Biochemist: Which surface of the target does this minibinder cover? The target is an MABP domain-containing protein from Pseudomonadota.

Target sequence: MPYVVNITAAAIDNDDWRSKLPPGEGWTVVTNKNGSAQDFNQGAKGKFIYIYYQTAQTGKGVSAIRFITGKDATPPAGWQKVNVDLNDGAGGLFIYLCFQNSAETNYIGRIQSGYGDTVQSAFGDFDEYAVVMAQDINQGAGGKFIYLGYNFNG

Starting binder: MKYPSLIIPLGKRFIVFWQDEDGYLIARVKKRPTPLPNREMTEEDREELARRLNIDASEVIPI

This is the structural model for those sequences.
Amino acid sequence: MPYVVNITAAAIDNDDWRSKLPPGEGWTVVTNKNGSAQDFNQGAKGKFIYIYYQTAQTGKGVSAIRFITGKDATPPAGWQKVNVDLNDGAGGLFIYLCFQNSAETNYIGRIQSGYGDTVQSAFGDFDEYAVVMAQDINQGAGGKFIYLGYNFNG
Amino acid sequence: MKYPSLIIPLGKRFIVFWQDEDGYLIARVKKRPTPLPNREMTEEDREELARRLNIDASEVIPI
Repeated sequence: MPYVVNITAAAIDNDDWRSKLPPGEGWTVVTNKNGSAQDFNQGAKGKFIYIYYQTAQTGKGVSAIRFITGKDATPPAGWQKVNVDLNDGAGGLFIYLCFQNSAETNYIGRIQSGYGDTVQSAFGDFDEYAVVMAQDINQGAGGKFIYLGYNFNG
Repeated sequence: MKYPSLIIPLGKRFIVFWQDEDGYLIARVKKRPTPLPNREMTEEDREELARRLNIDASEVIPI
């Protein structure tokens, strides 16, 4: 069963998420409940924001995801920062994704979004096994509430 | 524990918020909330959780 080994993101001026899909096998975009690529800036002005992840059957898997906030925010020791402001052009909080690889823990199998007009409806998109980061990625932008969640393989 | 645990109803399910080992706030959607270690929620806790969750403080309701 493939597992997540890498994560990246893009902030672009249009909805052509495919133009930023990284080269190589196993890359995909994070999708919403409708199966469409999730714009993490949905309903707000600014850039279109997409998150991508790569799956593989070998190597160190991603075991955890966090968000850090603030301009030039430094990731915790042992975490990799994706250096793309997930709130780019929206006039809000600087938000960066961080992830941690591990050789000895359960790996993340898939990453998904939840969105809605309320916190409750956005969280309603996740099943009971998902781990959801409690950071609204669209915070302060005047659009939908948007969260990122992930499930382990198994 | 920096913040008390919080549960918000979601129809027949619950949004359960807690801190991981490093104090990072995470959530899960559960069918049955597990009893959580807790301390009394202060007004400061409520305001800080509201900011972190990007909701109005009146929506932060401890169990």

Structural biologist: It covers a helix bearing Q120 and F123, the strand from V131 to M133, the adjoining loops and nearby R66. The binder has 63 residues, so any higher number we mention belongs to the target. All structures and binding effects here are computed, not measured, and may be mistaken.

Biochemist: Call the best design so far the incumbent, and build each mutant on it. Would R13M make the binder better?

Structural biologist: Probably not; it looks unchanged. R13, on the binder's second strand, hydrogen-bonds to the target backbone at G124 and F126. Methionine's side chain cannot, which suggests those bonds are dispensable, though the mutant's pose is uncertain.

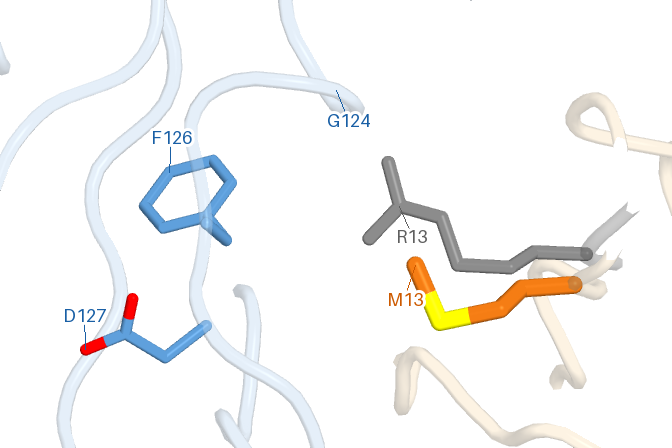
R13M beside target G124, F126 and D127, with the old side chain gray, the new one orange and target residues blue. Dashes in these pictures mark polar contacts in a single prediction; some don't hold up in repeat predictions, and the text doesn't count them.

Biochemist: I'm curious whether I8L holds the target more firmly.

Structural biologist: No, about as firmly, by prediction. Both side chains rest against target Q120 from the first strand, so leucine seems an adequate hydrophobic substitute.

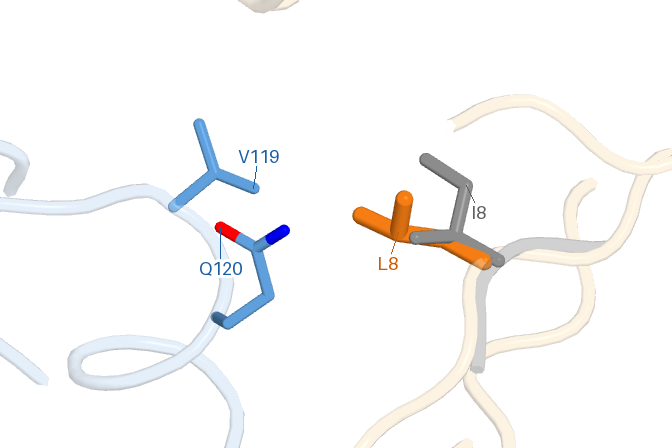
I8L near target V119 and Q120.

Biochemist: Might E59W bind more poorly?

Structural biologist: No; binding should be similar. This loop glutamate only grazes target Q120, and tryptophan lies against it without evident benefit.

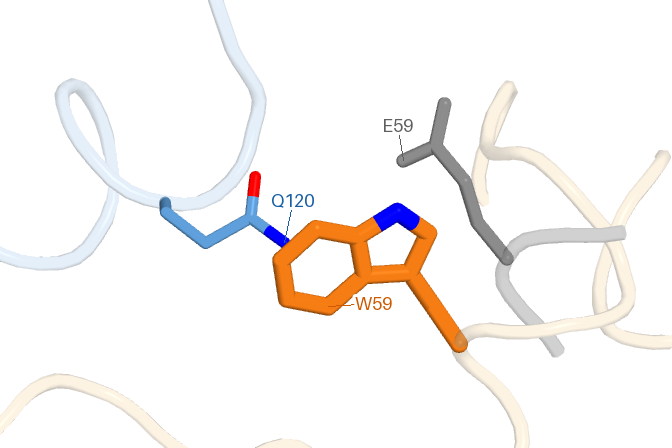
E59W beside target Q120.

Biochemist: True or false: E59Y would favor binding.

Structural biologist: False; predicted binding is essentially unaffected. Tyrosine finds no lasting contact, even with Q120. Both aromatic replacements suggest that position 59 is peripheral.

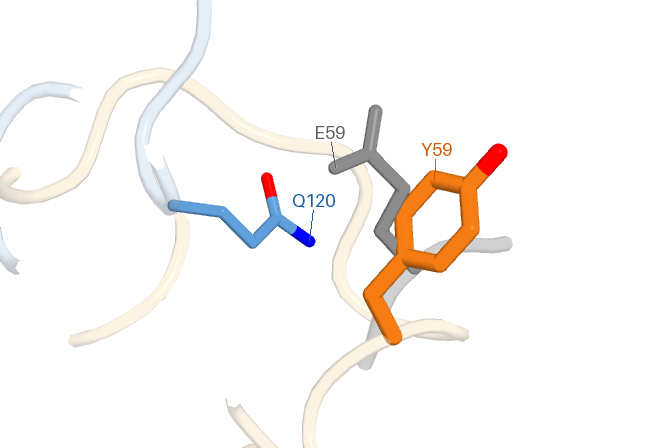
E59Y with target Q120.

Biochemist: Would L10N/K31W disrupt binding?

Structural biologist: Yes, binding is predicted to suffer. First-strand L10 covers target Q120 and F123, while loop residue K31 meets E128. The mutant has no reliable pose. A polar amide may suit F123 poorly, but either replacement could be responsible.

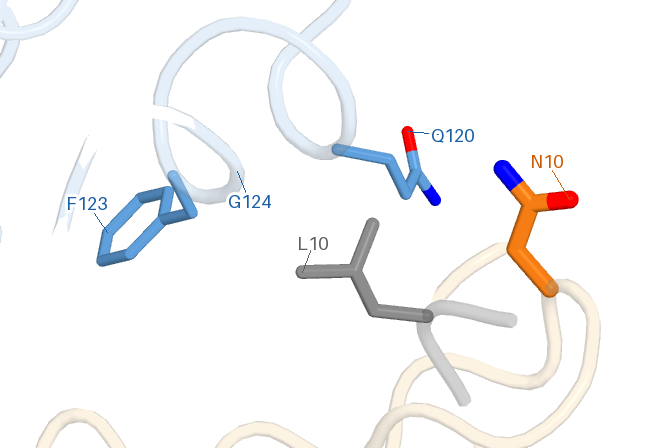
L10N overlaid on the earlier pose, near target Q120, F123 and G124.

Biochemist: Is I8T/L25V a tighter or a looser binder than the incumbent?

Structural biologist: Looser, as modelled, with its placement unclear. I8 contacts target Q120, and L25, on the third strand, contacts A134. Both replacements trim hydrophobic surface, a plausible cost that I cannot divide between them.

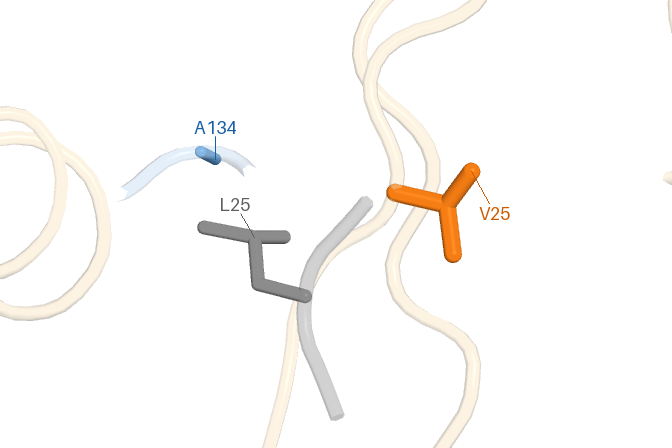
L25V overlaid on the earlier pose, beside target A134.

Biochemist: Would A27Y improve the binder?

Structural biologist: Probably not; it looks worse. A27 pairs its third-strand backbone with target V132 and tucks its methyl against F123. Tyrosine probably lacks room there, though no trustworthy pose confirms that.

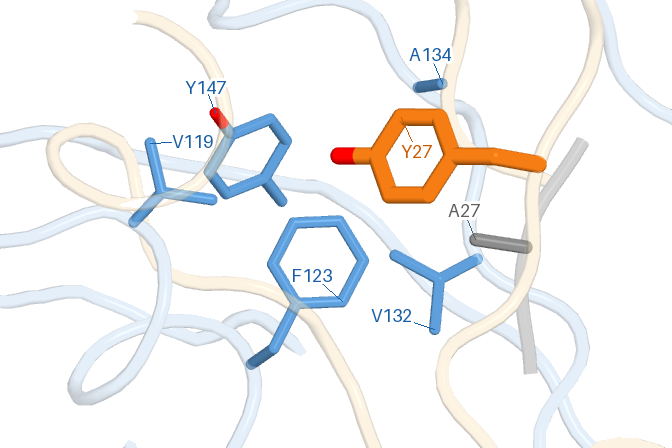
A27Y overlaid on the earlier pose, among target F123, V132 and A134.

Biochemist: I'd like your view on whether Y24N/E59K grips more firmly.

Structural biologist: No, less firmly, the prediction says. Third-strand Y24 lies against target R66 and M133 and hydrogen-bonds to the F67 backbone, whereas E59 merely brushes Q120. Losing the ring could matter, as could reversing the charge; without a dependable pose, the cause stays open.

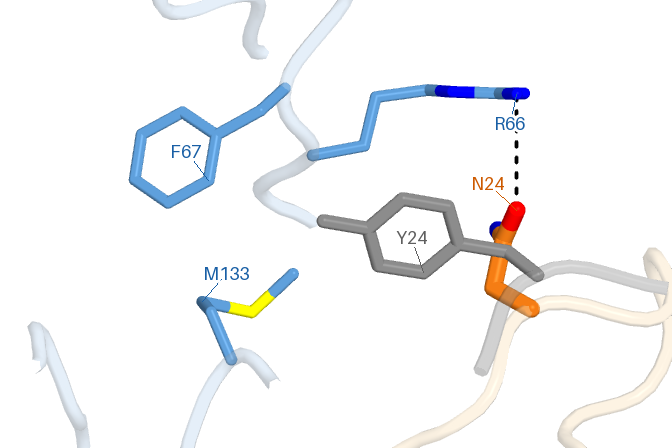
Y24N with target R66, F67 and M133.

Biochemist: Might L25F be expected to bind more poorly?

Structural biologist: No; it should bind far better, and it becomes the incumbent. Where leucine leans on target A134, phenylalanine makes a backbone-to-backbone hydrogen bond with it. Binder R52 also gains Q135 and I8 reaches V119, although some contacts go, including F17 with F123. Any leucine has the same backbone groups, so I infer that the ring helps seat the strand for pairing.

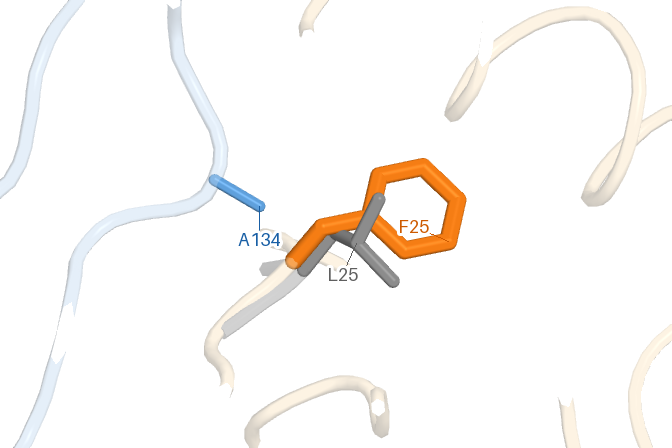
L25F beside target A134.

Biochemist: True or false: adding N54Q would favor binding.

Structural biologist: False; it is expected to disfavor binding. In the incumbent, loop residue N54 hydrogen-bonds to target D136 and nestles against Q139 and F145. Glutamine keeps D136 and Q139 and adds bonds to the N138 and G140 backbone, but leaves F145, while I8 loses V119. The shorter amide apparently fits better, despite making fewer hydrogen bonds.

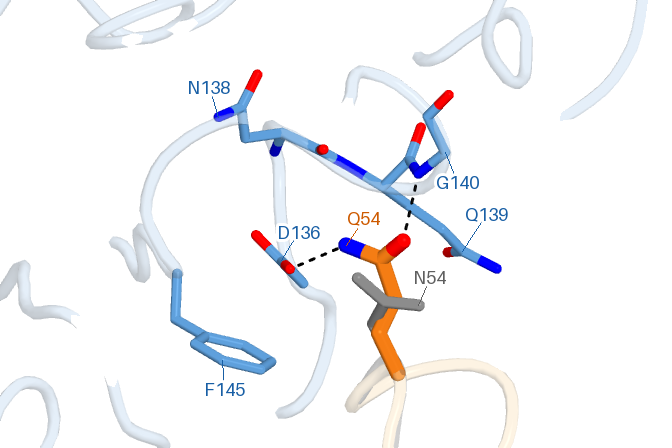
N54Q among target D136, N138, Q139, G140 and F145.

Biochemist: Would Y24N, without E59K, disrupt binding?

Structural biologist: No, modelled binding looks undisturbed. Tyrosine here touches target R66 and I68. Asparagine hydrogen-bonds to R66, perhaps offsetting the loss of the salt bridges that binder D20 and D22 make to it. With F25 now present, this does not prove E59K caused the earlier decline. Y24 stays.

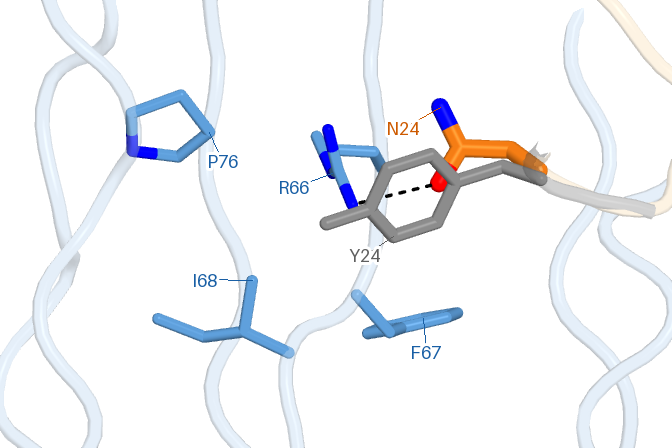
Y24N near target R66, F67 and I68.

Biochemist: Is I26L tighter or looser?

Structural biologist: Tighter, by prediction, and it is carried forward. Isoleucine, on the third strand, scarcely reaches target V132 and A134. Leucine settles against V131 and M133, and binder W18 joins it on V131. Moving the branch away from the backbone seems to let it cover this hydrophobic patch.

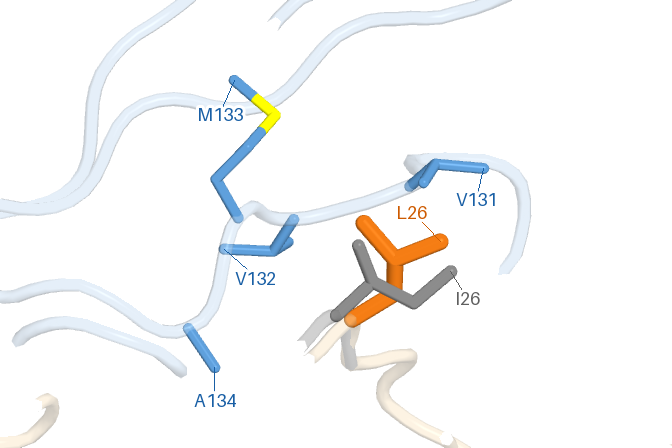
I26L along target V131, V132, M133 and A134.

Biochemist: Would R28I make the binder better?

Structural biologist: Probably not; it looks far worse. Third-strand R28 lies against target E128, where a long, positive side chain plausibly suits the acidic loop. Isoleucine offers neither reach nor charge, and the mutant cannot be placed reliably.

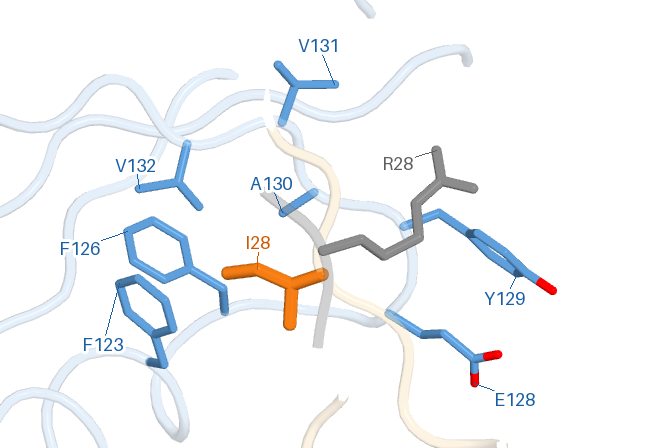
R28I near target E128, Y129 and V131.

Biochemist: I wonder whether P9Y/L53Y leaves the target more firmly bound.

Structural biologist: No, much less firmly, as computed, with no clear pose. First-strand P9 hardly meets target Q120. L53, on the binder's helix, fits among F123, A134 and Y147, and its backbone hydrogen-bonds to Y147. Tyrosine might crowd that pocket, but replacing proline could also disturb the binder.

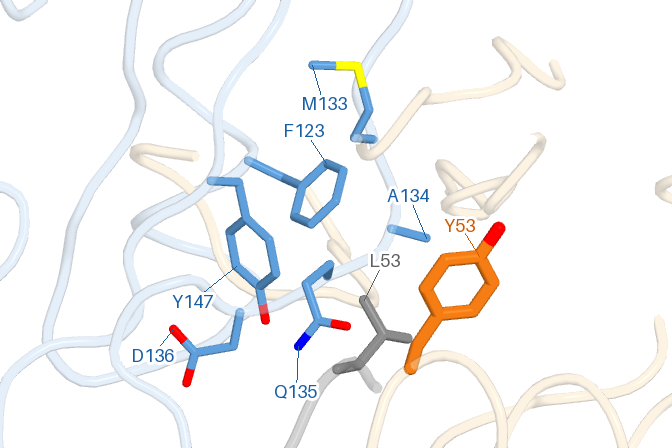
L53Y overlaid on the earlier pose, among target F123, A134 and Y147.

Biochemist: Might I15V/A27V bind more poorly?

Structural biologist: Yes, much poorer binding is expected. Second-strand position 15 still touches target F123, and V27 keeps alanine's contacts while adding packing against V132 and A134. Yet F25 loses its backbone bond to A134, F17 leaves A134, and L26 leaves V131. Valine at 27 may wedge the strands apart, though I15V could contribute.

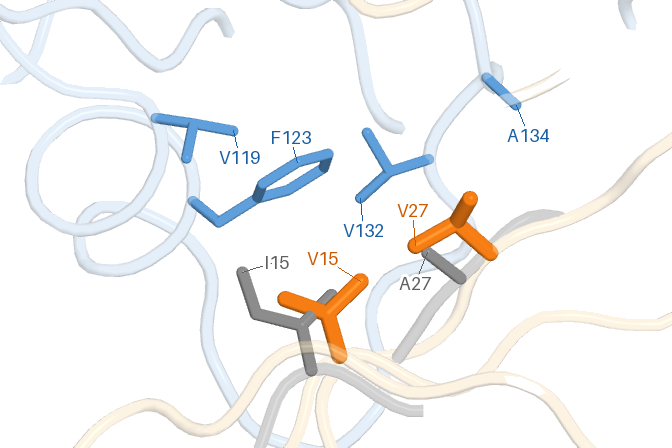
I15V/A27V with target F123, V132 and A134.

Biochemist: True or false: D22I would favor binding.

Structural biologist: False; it should strongly disfavor binding. D22 forms a salt bridge from a binder loop to target R66, which isoleucine cannot do, and the mutant's pose is unresolved. Since Y24N loses that bridge harmlessly, aspartate may also support the loop's shape.

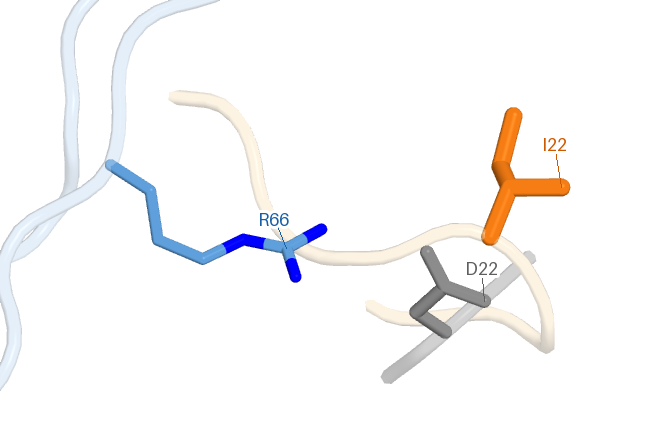
D22I overlaid on the earlier pose, beside target R66.

Biochemist: Would I8T, without L25V, disrupt binding?

Structural biologist: Yes, severely, in the prediction. Isoleucine sits against target V119 and Q120, whereas threonine only skims F123. The binder shifts, and L10 loses F123. A smaller, polar side chain seems unable to brace the first strand against the target helix.

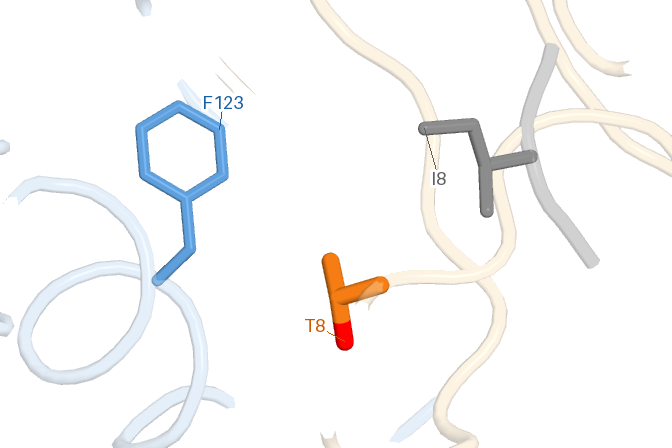
I8T near target F123, with the old binder overlaid on the new pose.

Biochemist: Is N38G/L53M tighter or looser than the incumbent?

Structural biologist: Tighter, as modelled, so both replacements are kept. Loop position 38 has no persistent target contact before or after. M53 retains leucine's contacts with F123, A134 and Y147, while I8 lets go of V119 and Q120. Flexible methionine might fit better, or glycine might relax the loop, but the contacts do not explain the gain.

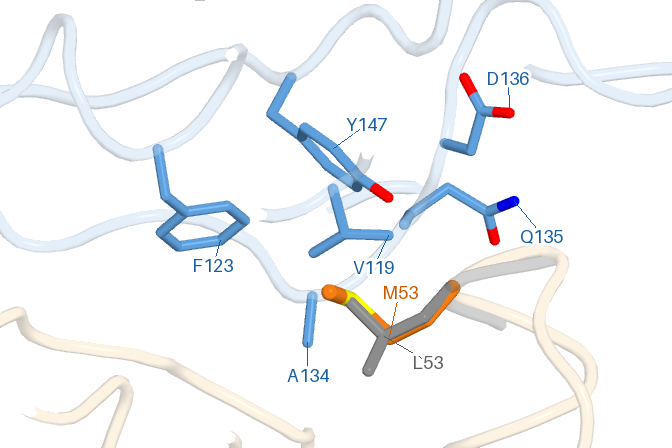
L53M among target F123, A134 and Y147.

Biochemist: Would R52S improve the binder?

Structural biologist: Probably not; it looks unchanged, so R52 stays. This helix residue touches target Q135 and uses its backbone to hydrogen-bond with Q135 and D136. Serine preserves all that and adds a bond to the A134 backbone, suggesting that arginine's charge matters little.

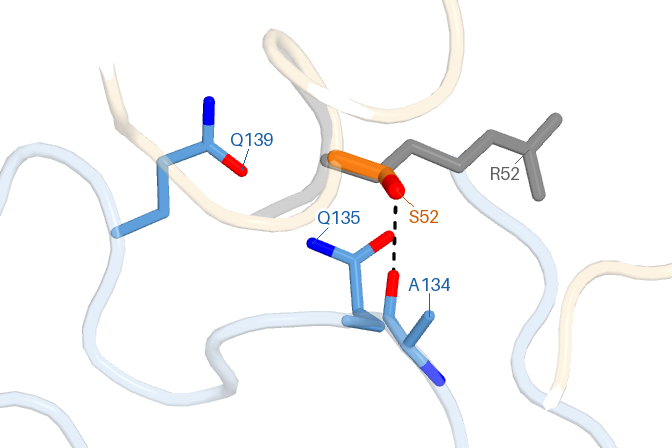
R52S near target A134, Q135 and Q139.

Biochemist: Which design comes out best overall?

Structural biologist: L25F/I26L/N38G/L53M, which is predicted to bind far better than the start and has a confidently modelled interface.

Its sequence: MKYPSLIIPLGKRFIVFWQDEDGYFLARVKKRPTPLPGREMTEEDREELARRMNIDASEVIPI

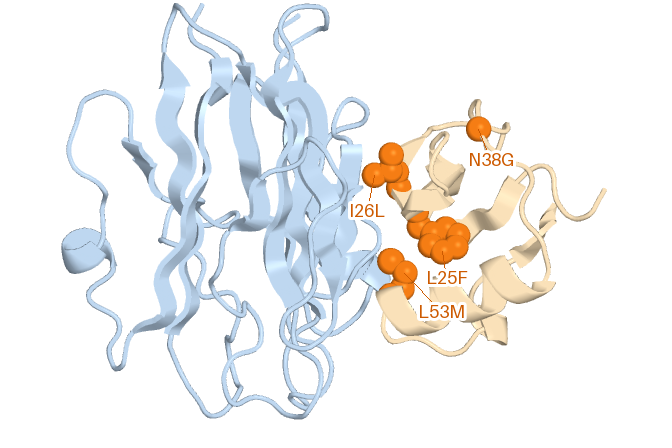
The final complex, with the target pale blue, the binder pale orange and side chains that differ from the start as orange spheres.

Biochemist: What does this target want from a binder?

Structural biologist: The predictions favor a strand that pairs its backbone with target V132 and A134, carrying phenylalanine at 25, leucine at 26 to cover V131 and M133, and a small alanine at 27. They favor hydrophobic side chains around target F123, supplied by L10, I15, V29 and M53, the last assessed only alongside G38. Around that core, they prefer aspartate at 22 by R66, arginine at 28 by E128, and asparagine at 54 between D136 and F145.

They argue against extra bulk at 27, a longer amide at 54, and isoleucine at 22 or 28. Position 8 is best kept hydrophobic, even though its contacts fade in the final model, and tyrosine at 53 is suspect, though seen only with P9Y. Positions 13, 52 and 59 tolerate the single replacements considered, as does 24 with F25 present. Added contacts alone do not ensure better predicted binding, so preserving the strand pairing and the packing around it comes first.